Designing a nanobody against an EthD domain-containing protein

The target, an EthD domain-containing protein from an Actinomycetes bacterium: MICFLSARRLKPGAFDDFRRAWEPERWPPEAIRAYHLSSPDDENLVVSFGLYEGGLADRERIRDGHGDDAGRLNRIADHVEETLLEGVFEVVEEVEPAGA

The starting nanobody: DVQLVESGGGLVQPGGSLRLSCAASGDIFEIKRMGWYRQAPGKQRELVATINDGGSTNYADSVKGRFTISRDNAKNTVYLQMNSLRPEDTAVYYCNALVSGYGDISLQYWGQGTLVTVSS

Computed backbone of the complex, before any changes:
């Protein structure tokens, strides 16, 4: 399982526009789920990440499975003040709470 | 470890020009984006300009047409050419970079800042 993650500070009030720009043309079959997280200390700070089946060796194919990535990144940039971190991560442990 | 060092700040008259430089050094595989931010006394830090590894630029509205960002990838250096300077441009200017050390993870780094004063 791998995770595509970005931590961004958006331009003030830009979440709805960012969210529309962020939407990919399609989702690859490896896609499990994605999240957008906001901060109570900075409403414009957004962490976005997606979880995908597969390994790090699959990352380019999985990324390409979203469609026109260059155009999408340009549209996202219009709503972003600052990017703090971005990358692909391997999920090394998934913890299931007791009582499932 | 990555370090960013700014230079080129100083005192200049309104209407004048300055060129800022920022050199990145350390464990650098790739620099995804470099940029300039500024902070005036009593104000929040604000974006001035960014340039990504493909050469695409983004400018704050307040500096469009007056400031130009460029980069020299061979030297891991970004420049900010500031023309038609105004008293409102007085601030500490900070270099910023999104840097990959080894592979797929990029982290943000900041310089120590260089003071620009625009005053008659």
């Amino acid at each position: 399982m791998i995770c595509f993650l970005s931590a961004r500070r958006l331009k003030p009030g830009a979440f709805d526009d960012f969210r529309r720009a962020w939407e990919p043309e399609r989702w690859p079959p490896e896609a499990i789920r994605a999240y957008h997280l906001s901060s109570p200390d900075d409403e414009n700070l957004v962490v976005s990440f997606g979880l995908y089946e597969g390994g790090l060796a699959d990352r380019e194919r999985i990324r390409d499975g979203h469609g026109d990535d260059a155009g999408r990144l340009n549209r996202i940039a219009d709503h972003v003040e600052e990017t703090l971190l971005e990358g692909v991560f391997e999920v090394v442990e998934e913890v299931e709470p007791a009582g499932a | 470890d990555v370090q960013l060092v700014e230079s080129g700040g100083g005192l200049v008259q309104p209407g004048g020009s300055l060129r800022l430089s920022c050199a990145a050094s350390g464990d650098i595989f790739e620099i995804k984006r470099m940029g300039w931010y500024r902070q005036a006394p009593g104000k929040q830090r604000e974006l001035v300009a960014t340039i990504n590894d493909g050469g695409s630029t983004n400018y704050a509205d307040s500096v469009k047409g007056r400031f130009t960002i460029s980069r020299d990838n061979a030297k891991n250096t970004v420049y900010l050419q500031m023309n038609s300077l105004r008293p409102e441009d007085t601030a500490v200017y900070y270099c910023n970079a999104l840097v990959s050390g080894y592979g797929d993870i990029s982290l943000q780094y900041w310089g120590q800042g260089t003071l620009v004063t625009v005053s008659s």

The binder's CDR3 loop lies along a target strand, making backbone hydrogen bonds to Leu84, Glu86 and Val88, while its framework residues Tyr37 and Leu47 hydrogen-bond to the target's Glu81. Numbering is sequential along each chain, not by an antibody scheme. All structures and binding outcomes here are computed, not measured. Each mutant is made from and compared with the working design, the best so far, and every substitution is in the binder.

1. Q: In CDR3, Leu98 packs against the target's Thr83 and Glu86, and Ser106 pairs with the backbone of Glu86. With arginine in place of Leu98 and leucine in place of Ser106, is the binder predicted to hold on more firmly? A: No, less firmly. The model finds no reliable pose. Both side chains grow and may crowd the strand, but their effects cannot be separated.

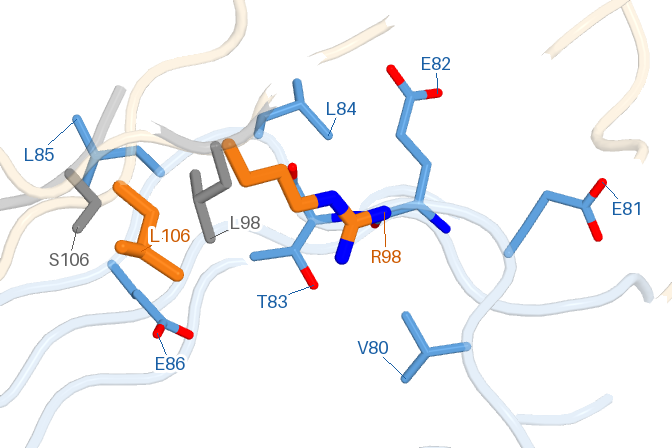
Arginine 98 and leucine 106 (orange) and the old side chains (gray) are overlaid on the earlier pose beside target residues Val80 to Glu86 (blue). Throughout, dashed lines are the polar contacts of just the one model drawn; only those that persist from model to model count as bonds in the text.

2. Q: What does methionine in place of Leu98, the residue against the target's Thr83 and Glu86, do to the complex's predicted strength? A: It weakens it, and the pose becomes uncertain. Methionine is also hydrophobic, so leucine's branched shape may be what matters.

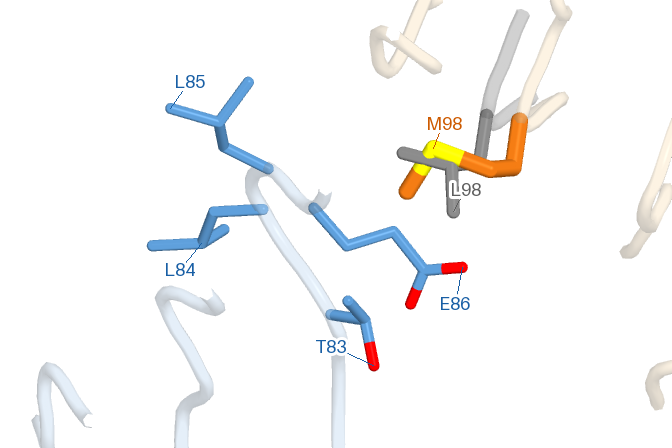
Methionine in place of Leu98, with target residues Thr83 to Glu86.

3. Q: Leu107 rests on the target's Leu85, while Gln108 hydrogen-bonds to Glu82 and the Leu84 backbone and packs against both residues. Do glycine in place of Leu107 and isoleucine in place of Gln108 compromise predicted recognition? A: Yes, and no convincing complex emerges. Glycine removes a hydrophobic side chain and isoleucine a polar one; either loss could be responsible.

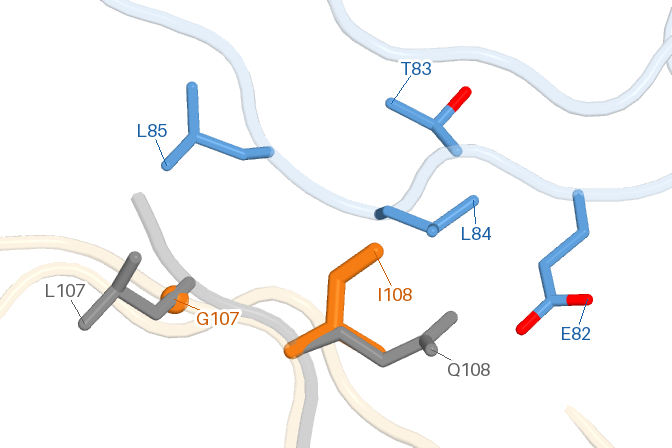
Glycine 107 and isoleucine 108, overlaid on the earlier pose by target residues Glu82 to Leu85.

4. Q: What is the expected impact on binding of serine in place of Gln108, which contacts the target's Glu82 and Leu84? A: Positive, most likely, and this becomes the working design. Serine keeps the backbone bond and packing with Leu84, while the binder's Trp110 now hydrogen-bonds to Glu82 and lies against it. The shorter side chain probably makes room for that meeting.

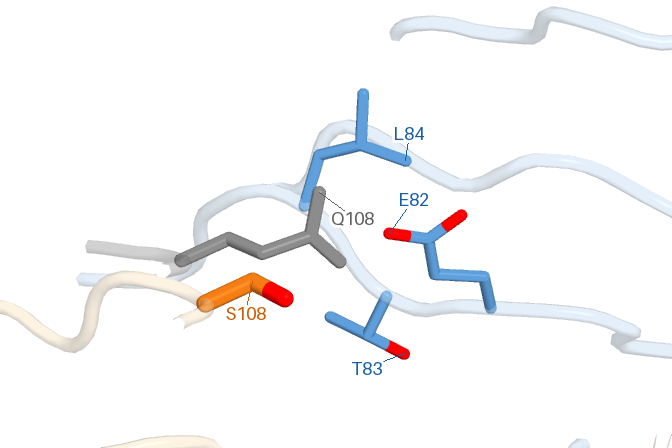
Serine in place of Gln108, with target residues Glu82 to Leu84.

5. Q: Gly103 has no lasting target contact, and Ile105 packs against the target's Phe89. Do valine in place of Gly103 and leucine in place of Ile105 tighten or loosen the modelled complex? A: Neither, so the working design stands. Valine makes no lasting contact either, and leucine touches Leu85 as well as Phe89. One branched hydrophobic residue seems to serve about as well as the other.

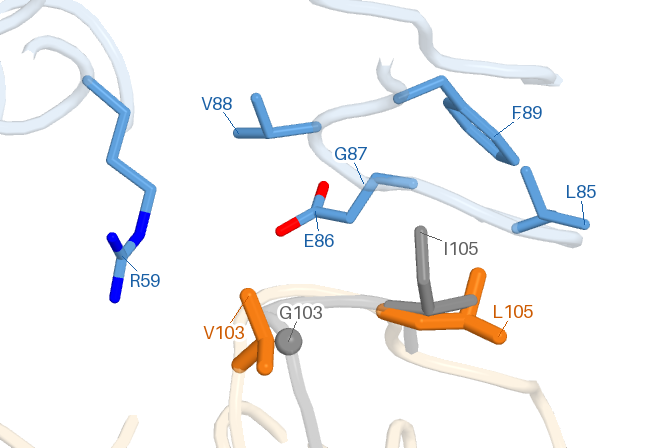
Leucine 105 and valine 103, with target residues Arg59 and Leu85 to Phe89.

6. Q: Ser108 sits against the target's Leu84 and bonds to its backbone. With lysine in place of Ser108, is the predicted hold firmer? A: No, it is far weaker, with no dependable pose. Although the target's acidic Glu82 is nearby, a long, charged side chain may fit poorly where serine suits better than glutamine.

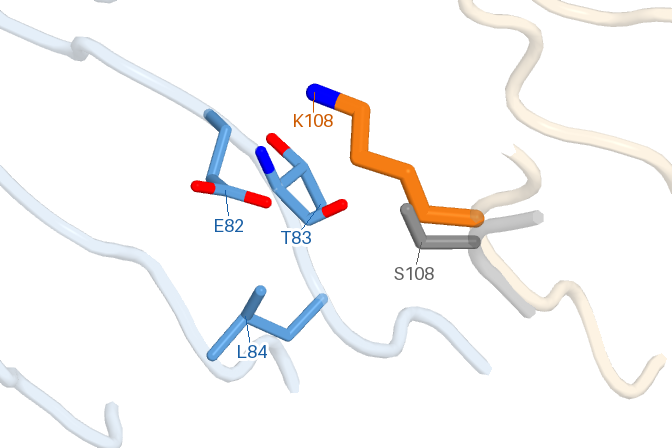
Lysine in place of Ser108, with target residues Glu82 to Leu84.

7. Q: What does glutamine in place of Ile105, the partner of the target's Phe89, do to the complex's computed strength? A: It weakens it greatly, leaving the binder's position unresolved. A polar amide is probably a poor cover for this hydrophobic patch.

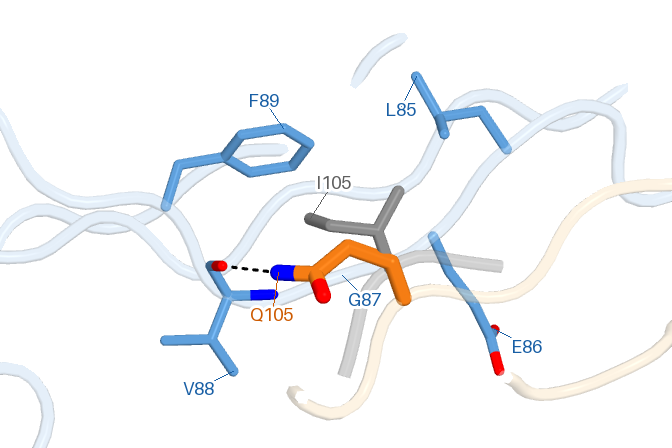
Glutamine in place of Ile105, with target residues Leu85 to Phe89.

8. Q: Ser106 meets the target's Glu86 backbone to backbone. Does lysine in place of Ser106 compromise predicted recognition? A: Yes, severely, and the model settles on no pose. Lysine could in principle pair with glutamate, but its bulk may disturb the close approach of the two backbones.

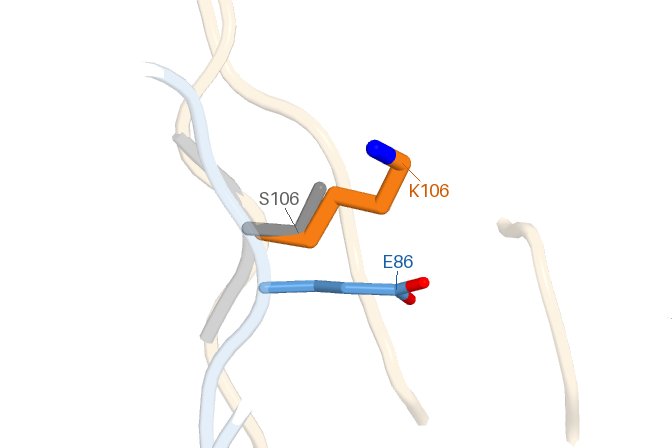
Lysine in place of Ser106, with the target's Glu86.

9. Q: In the working design, Asp104 packs against the target's Val88, and Ser106 bonds to the Glu86 backbone. How should tryptophan in place of Asp104 and alanine in place of Ser106 affect modelled binding? A: Favorably, and both are carried forward. Tryptophan lies against the target's helix residues Leu56 and Arg59 and makes a backbone bond to Val88, while alanine preserves the Glu86 bond. The ring's added packing is a plausible cause, though alanine may contribute.

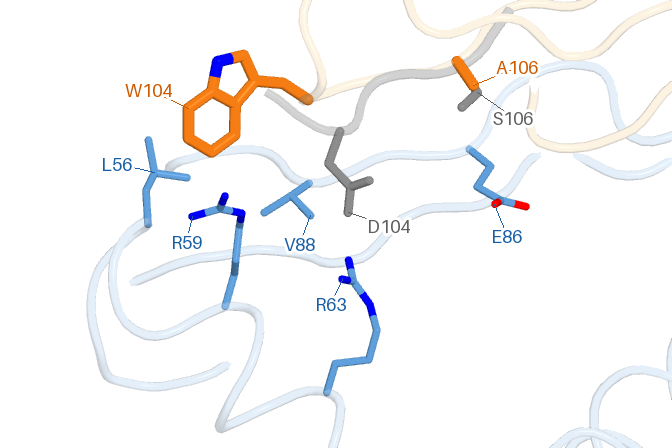
Tryptophan 104 and alanine 106, with the target's Leu56, Arg59, Glu86 and Val88.

10. Q: Ile105 now contacts the target's Gly87 and Phe89, and Leu107 contacts Leu85. Does tyrosine in place of both Ile105 and Leu107 tighten or loosen the modelled complex? A: It loosens it. Tyr105 packs against Leu85 and Phe89, but Tyr107 only grazes Leu84 and Leu85. Hydrogen bonds from the binder's Arg33 to Thr83 and from its Ser108 to Glu82 disappear. Two large rings may be too much for this surface.

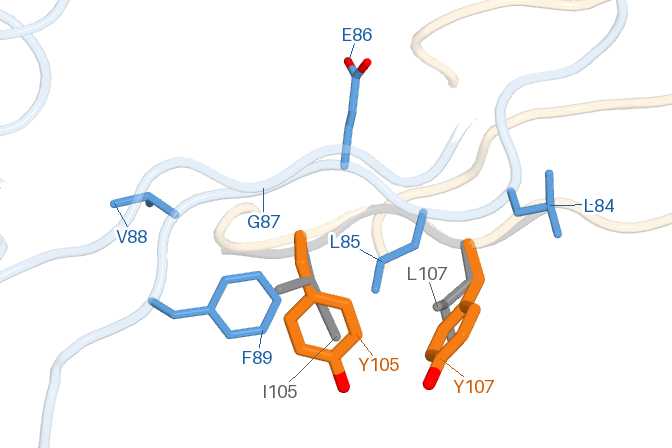
Tyrosines at 105 and 107, with target residues Leu84 to Phe89.

11. Q: Leu98 rests on the target's Thr83 and Glu86; Ser108 bonds to Glu82 and the Leu84 backbone. Would isoleucine in place of Leu98 and alanine in place of Ser108 give a firmer predicted hold? A: No, a far weaker one, without a trustworthy pose. Isoleucine moves the branch point and alanine removes a hydroxyl. Either small change might be the cause.

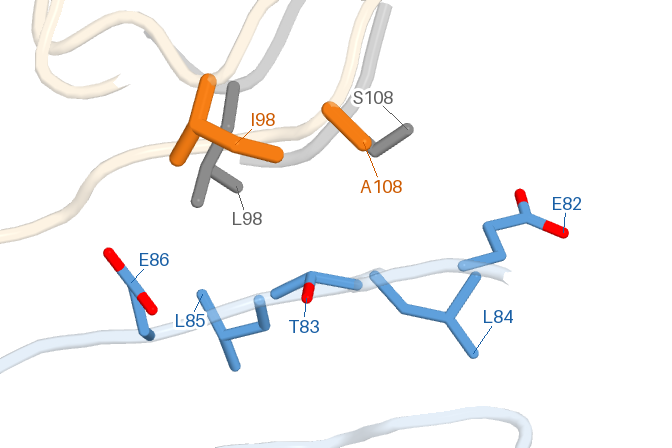
Isoleucine 98 and alanine 108, with target residues Glu82 to Glu86.

12. Q: Asn58 in CDR2 hydrogen-bonds to the backbone of the target's Ala77, and Ala106 to that of Glu86. What do tyrosine in place of Asn58 and glycine in place of Ala106 do to predicted strength? A: They reduce it sharply, and no clear binding arrangement remains. Tyrosine might crowd the target's helix, or glycine might make CDR3 too flexible.

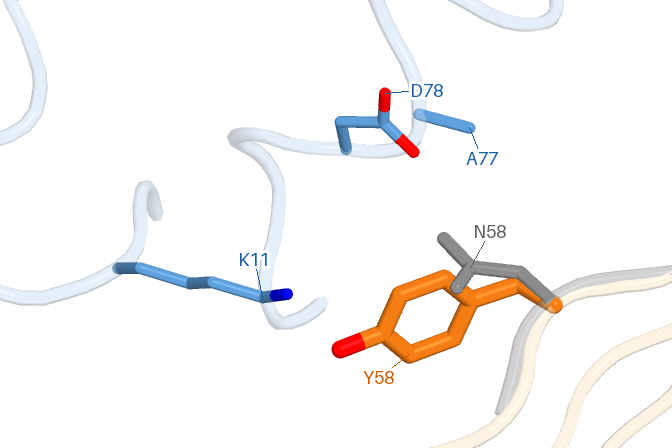
Tyrosine in place of Asn58, overlaid on the earlier pose near the target's Ala77 and Asp78.

13. Q: Tyr102 has no persistent contact, whereas Trp104 lies against the target's Leu56 and Arg59 and bonds to the Val88 backbone. Do glutamate in place of Tyr102 and aspartate in place of Trp104 compromise modelled recognition? A: Yes. Glutamate finds no partner. Aspartate forms a salt bridge with Arg59 and keeps the Val88 bond, but the Leu56 contact is lost, as is the bond from the binder's Ser108 to Glu82. Aromatic packing may be worth more here than charge pairing, although Glu102 could share the blame.

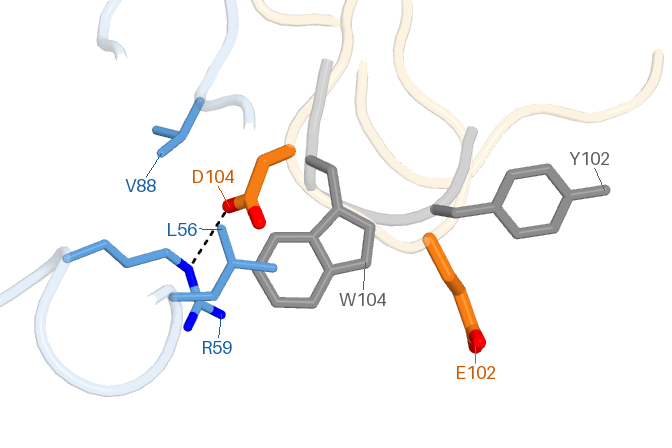
Aspartate 104 and glutamate 102, with the target's Leu56, Arg59 and Val88.

14. Q: What impact on binding is expected from lysine in place of Asn58, which bonds to the backbone of the target's Ala77? A: Positive, most likely, and lysine joins the working design. It forms a salt bridge with the target's Asp78, probably because it offers both reach and opposite charge. Elsewhere, the binder's Trp104 gains packing against Val88, and its Arg33 loses the bond to Thr83.

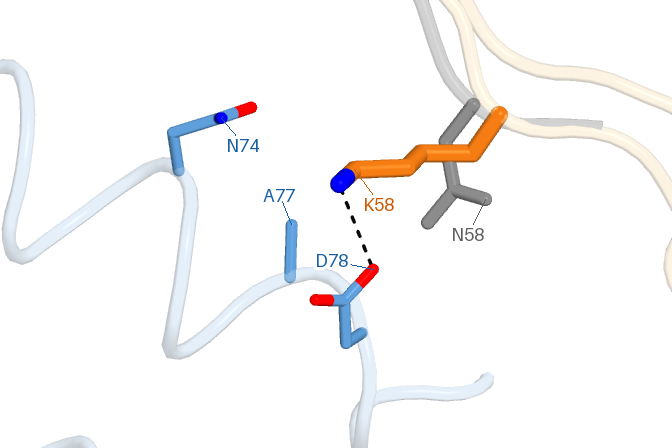
Lysine in place of Asn58, with the target's Asn74, Ala77 and Asp78.

15. Q: Arg33 in CDR1 only brushes the target's Thr83 and Glu86, while Trp104 packs against Leu56, Arg59 and Val88. Do isoleucine in place of Arg33 and tyrosine in place of Trp104 tighten or loosen the computed complex? A: They tighten it, and both are kept. Isoleucine just skims Thr83. Tyrosine retains the Leu56 and Arg59 packing and the Val88 backbone bond, but no longer packs against Val88. These contacts do not explain the gain, and neither substitution can be credited alone.

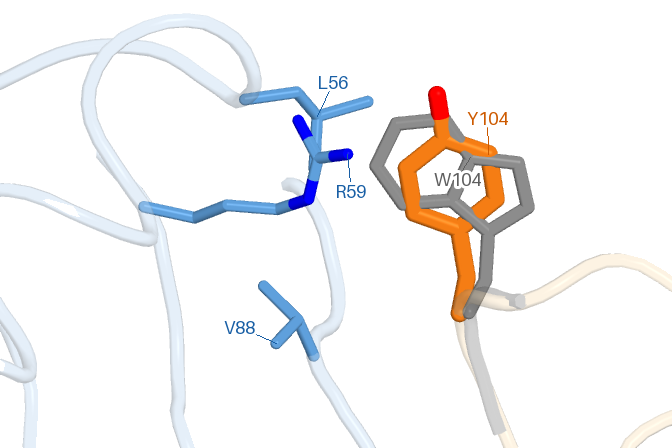
Tyrosine in place of Trp104, with the target's Leu56, Arg59 and Val88.

16. Q: Lys32 in CDR1 makes only glancing contact with the target's Glu86. With leucine in place of Lys32, is the predicted hold firmer? A: No, about as firm as before, and lysine stays. Leucine has no regular contact, and the binder's Leu98 stops packing against Glu86. Position 32 seems to carry little of the interface.

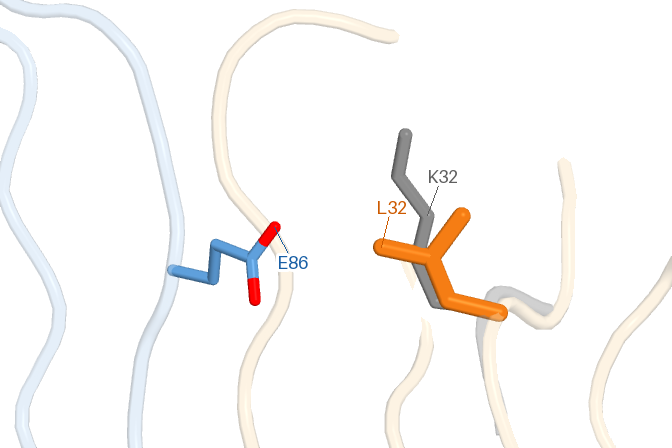
Leucine in place of Lys32, with the target's Glu86.

17. Q: Asn52 in CDR2 has no sustained target contact. What does tyrosine in place of Asn52 do to the complex's predicted strength? A: Nothing notable, so it is not adopted. Tyrosine packs against the target's Ala77, the binder's Lys32 gains a salt bridge with Glu86, and its Leu47 packs against Glu81. Added contacts need not bring a better prediction.

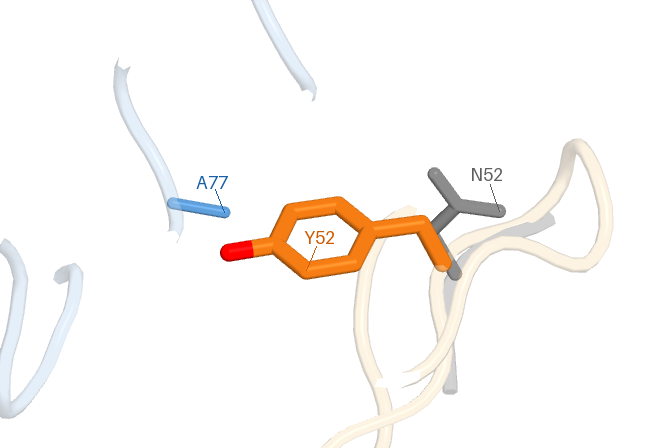
Tyrosine in place of Asn52, with the target's Ala77.

18. Q: Neither Glu30 in CDR1 nor Asn52 stays in touch with the target. Do serine in place of Glu30 and tyrosine in place of Asn52 compromise predicted recognition? A: Yes, severely, and no credible pose is found. Tyr52 alone makes little difference, which points to Ser30, by itself or in combination. The contacts offer no explanation.

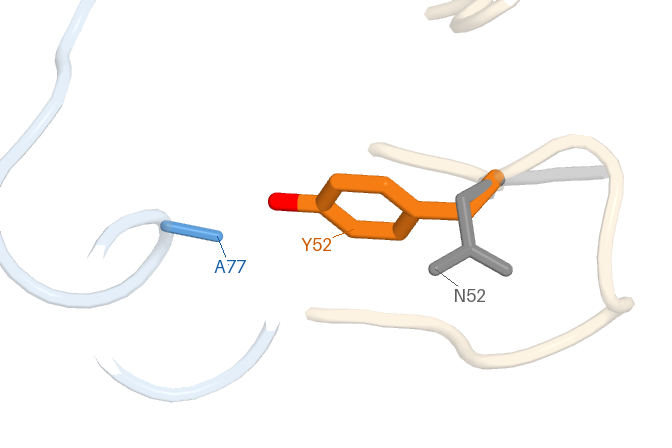
Tyrosine in place of Asn52, overlaid on the earlier pose beside the target's Ala77.

The best design is mutant 15, predicted to bind far better than the start, with a confidently modelled interface. It carries Ile33, Lys58, Tyr104, Ala106 and Ser108, and its sequence is: DVQLVESGGGLVQPGGSLRLSCAASGDIFEIKIMGWYRQAPGKQRELVATINDGGSTKYADSVKGRFTISRDNAKNTVYLQMNSLRPEDTAVYYCNALVSGYGYIALSYWGQGTLVTVSS

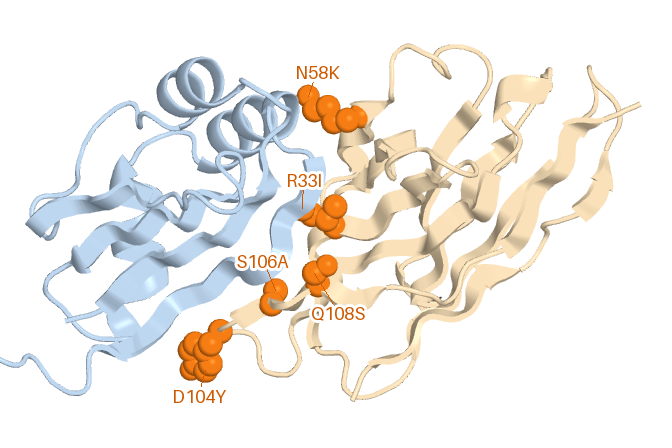
The final complex, with the target pale blue, the binder pale orange and the side chains that differ from the start as orange spheres.

What does this target want from a binder? The predictions favor a CDR3 whose positions 104, 106 and 108 pair with the backbone of the target's Val88, Glu86 and Leu84. They favor an aromatic ring at 104 against Leu56 and Arg59, alanine or serine at 106, and serine at 108. Branched hydrophobic residues suit the other contacts: leucine at 98 against Thr83 and Glu86, isoleucine or leucine at 105 against Phe89, and leucine at 107 against Leu85.

Outside CDR3, the model favors lysine at binder position 58, which pairs with the target's Asp78 and, like the binder's Ser56, hydrogen-bonds to Asn74. In the framework, Tyr37 and Leu47 hold the target's Glu81, while Arg45 and Trp110 engage Glu82.

The predictions argue against lysine at 106 or 108, glutamine at 105, methionine at 98, and tyrosines at 105 and 107 together. They also suggest care in changing the binder's Glu30, despite its lack of a lasting target contact.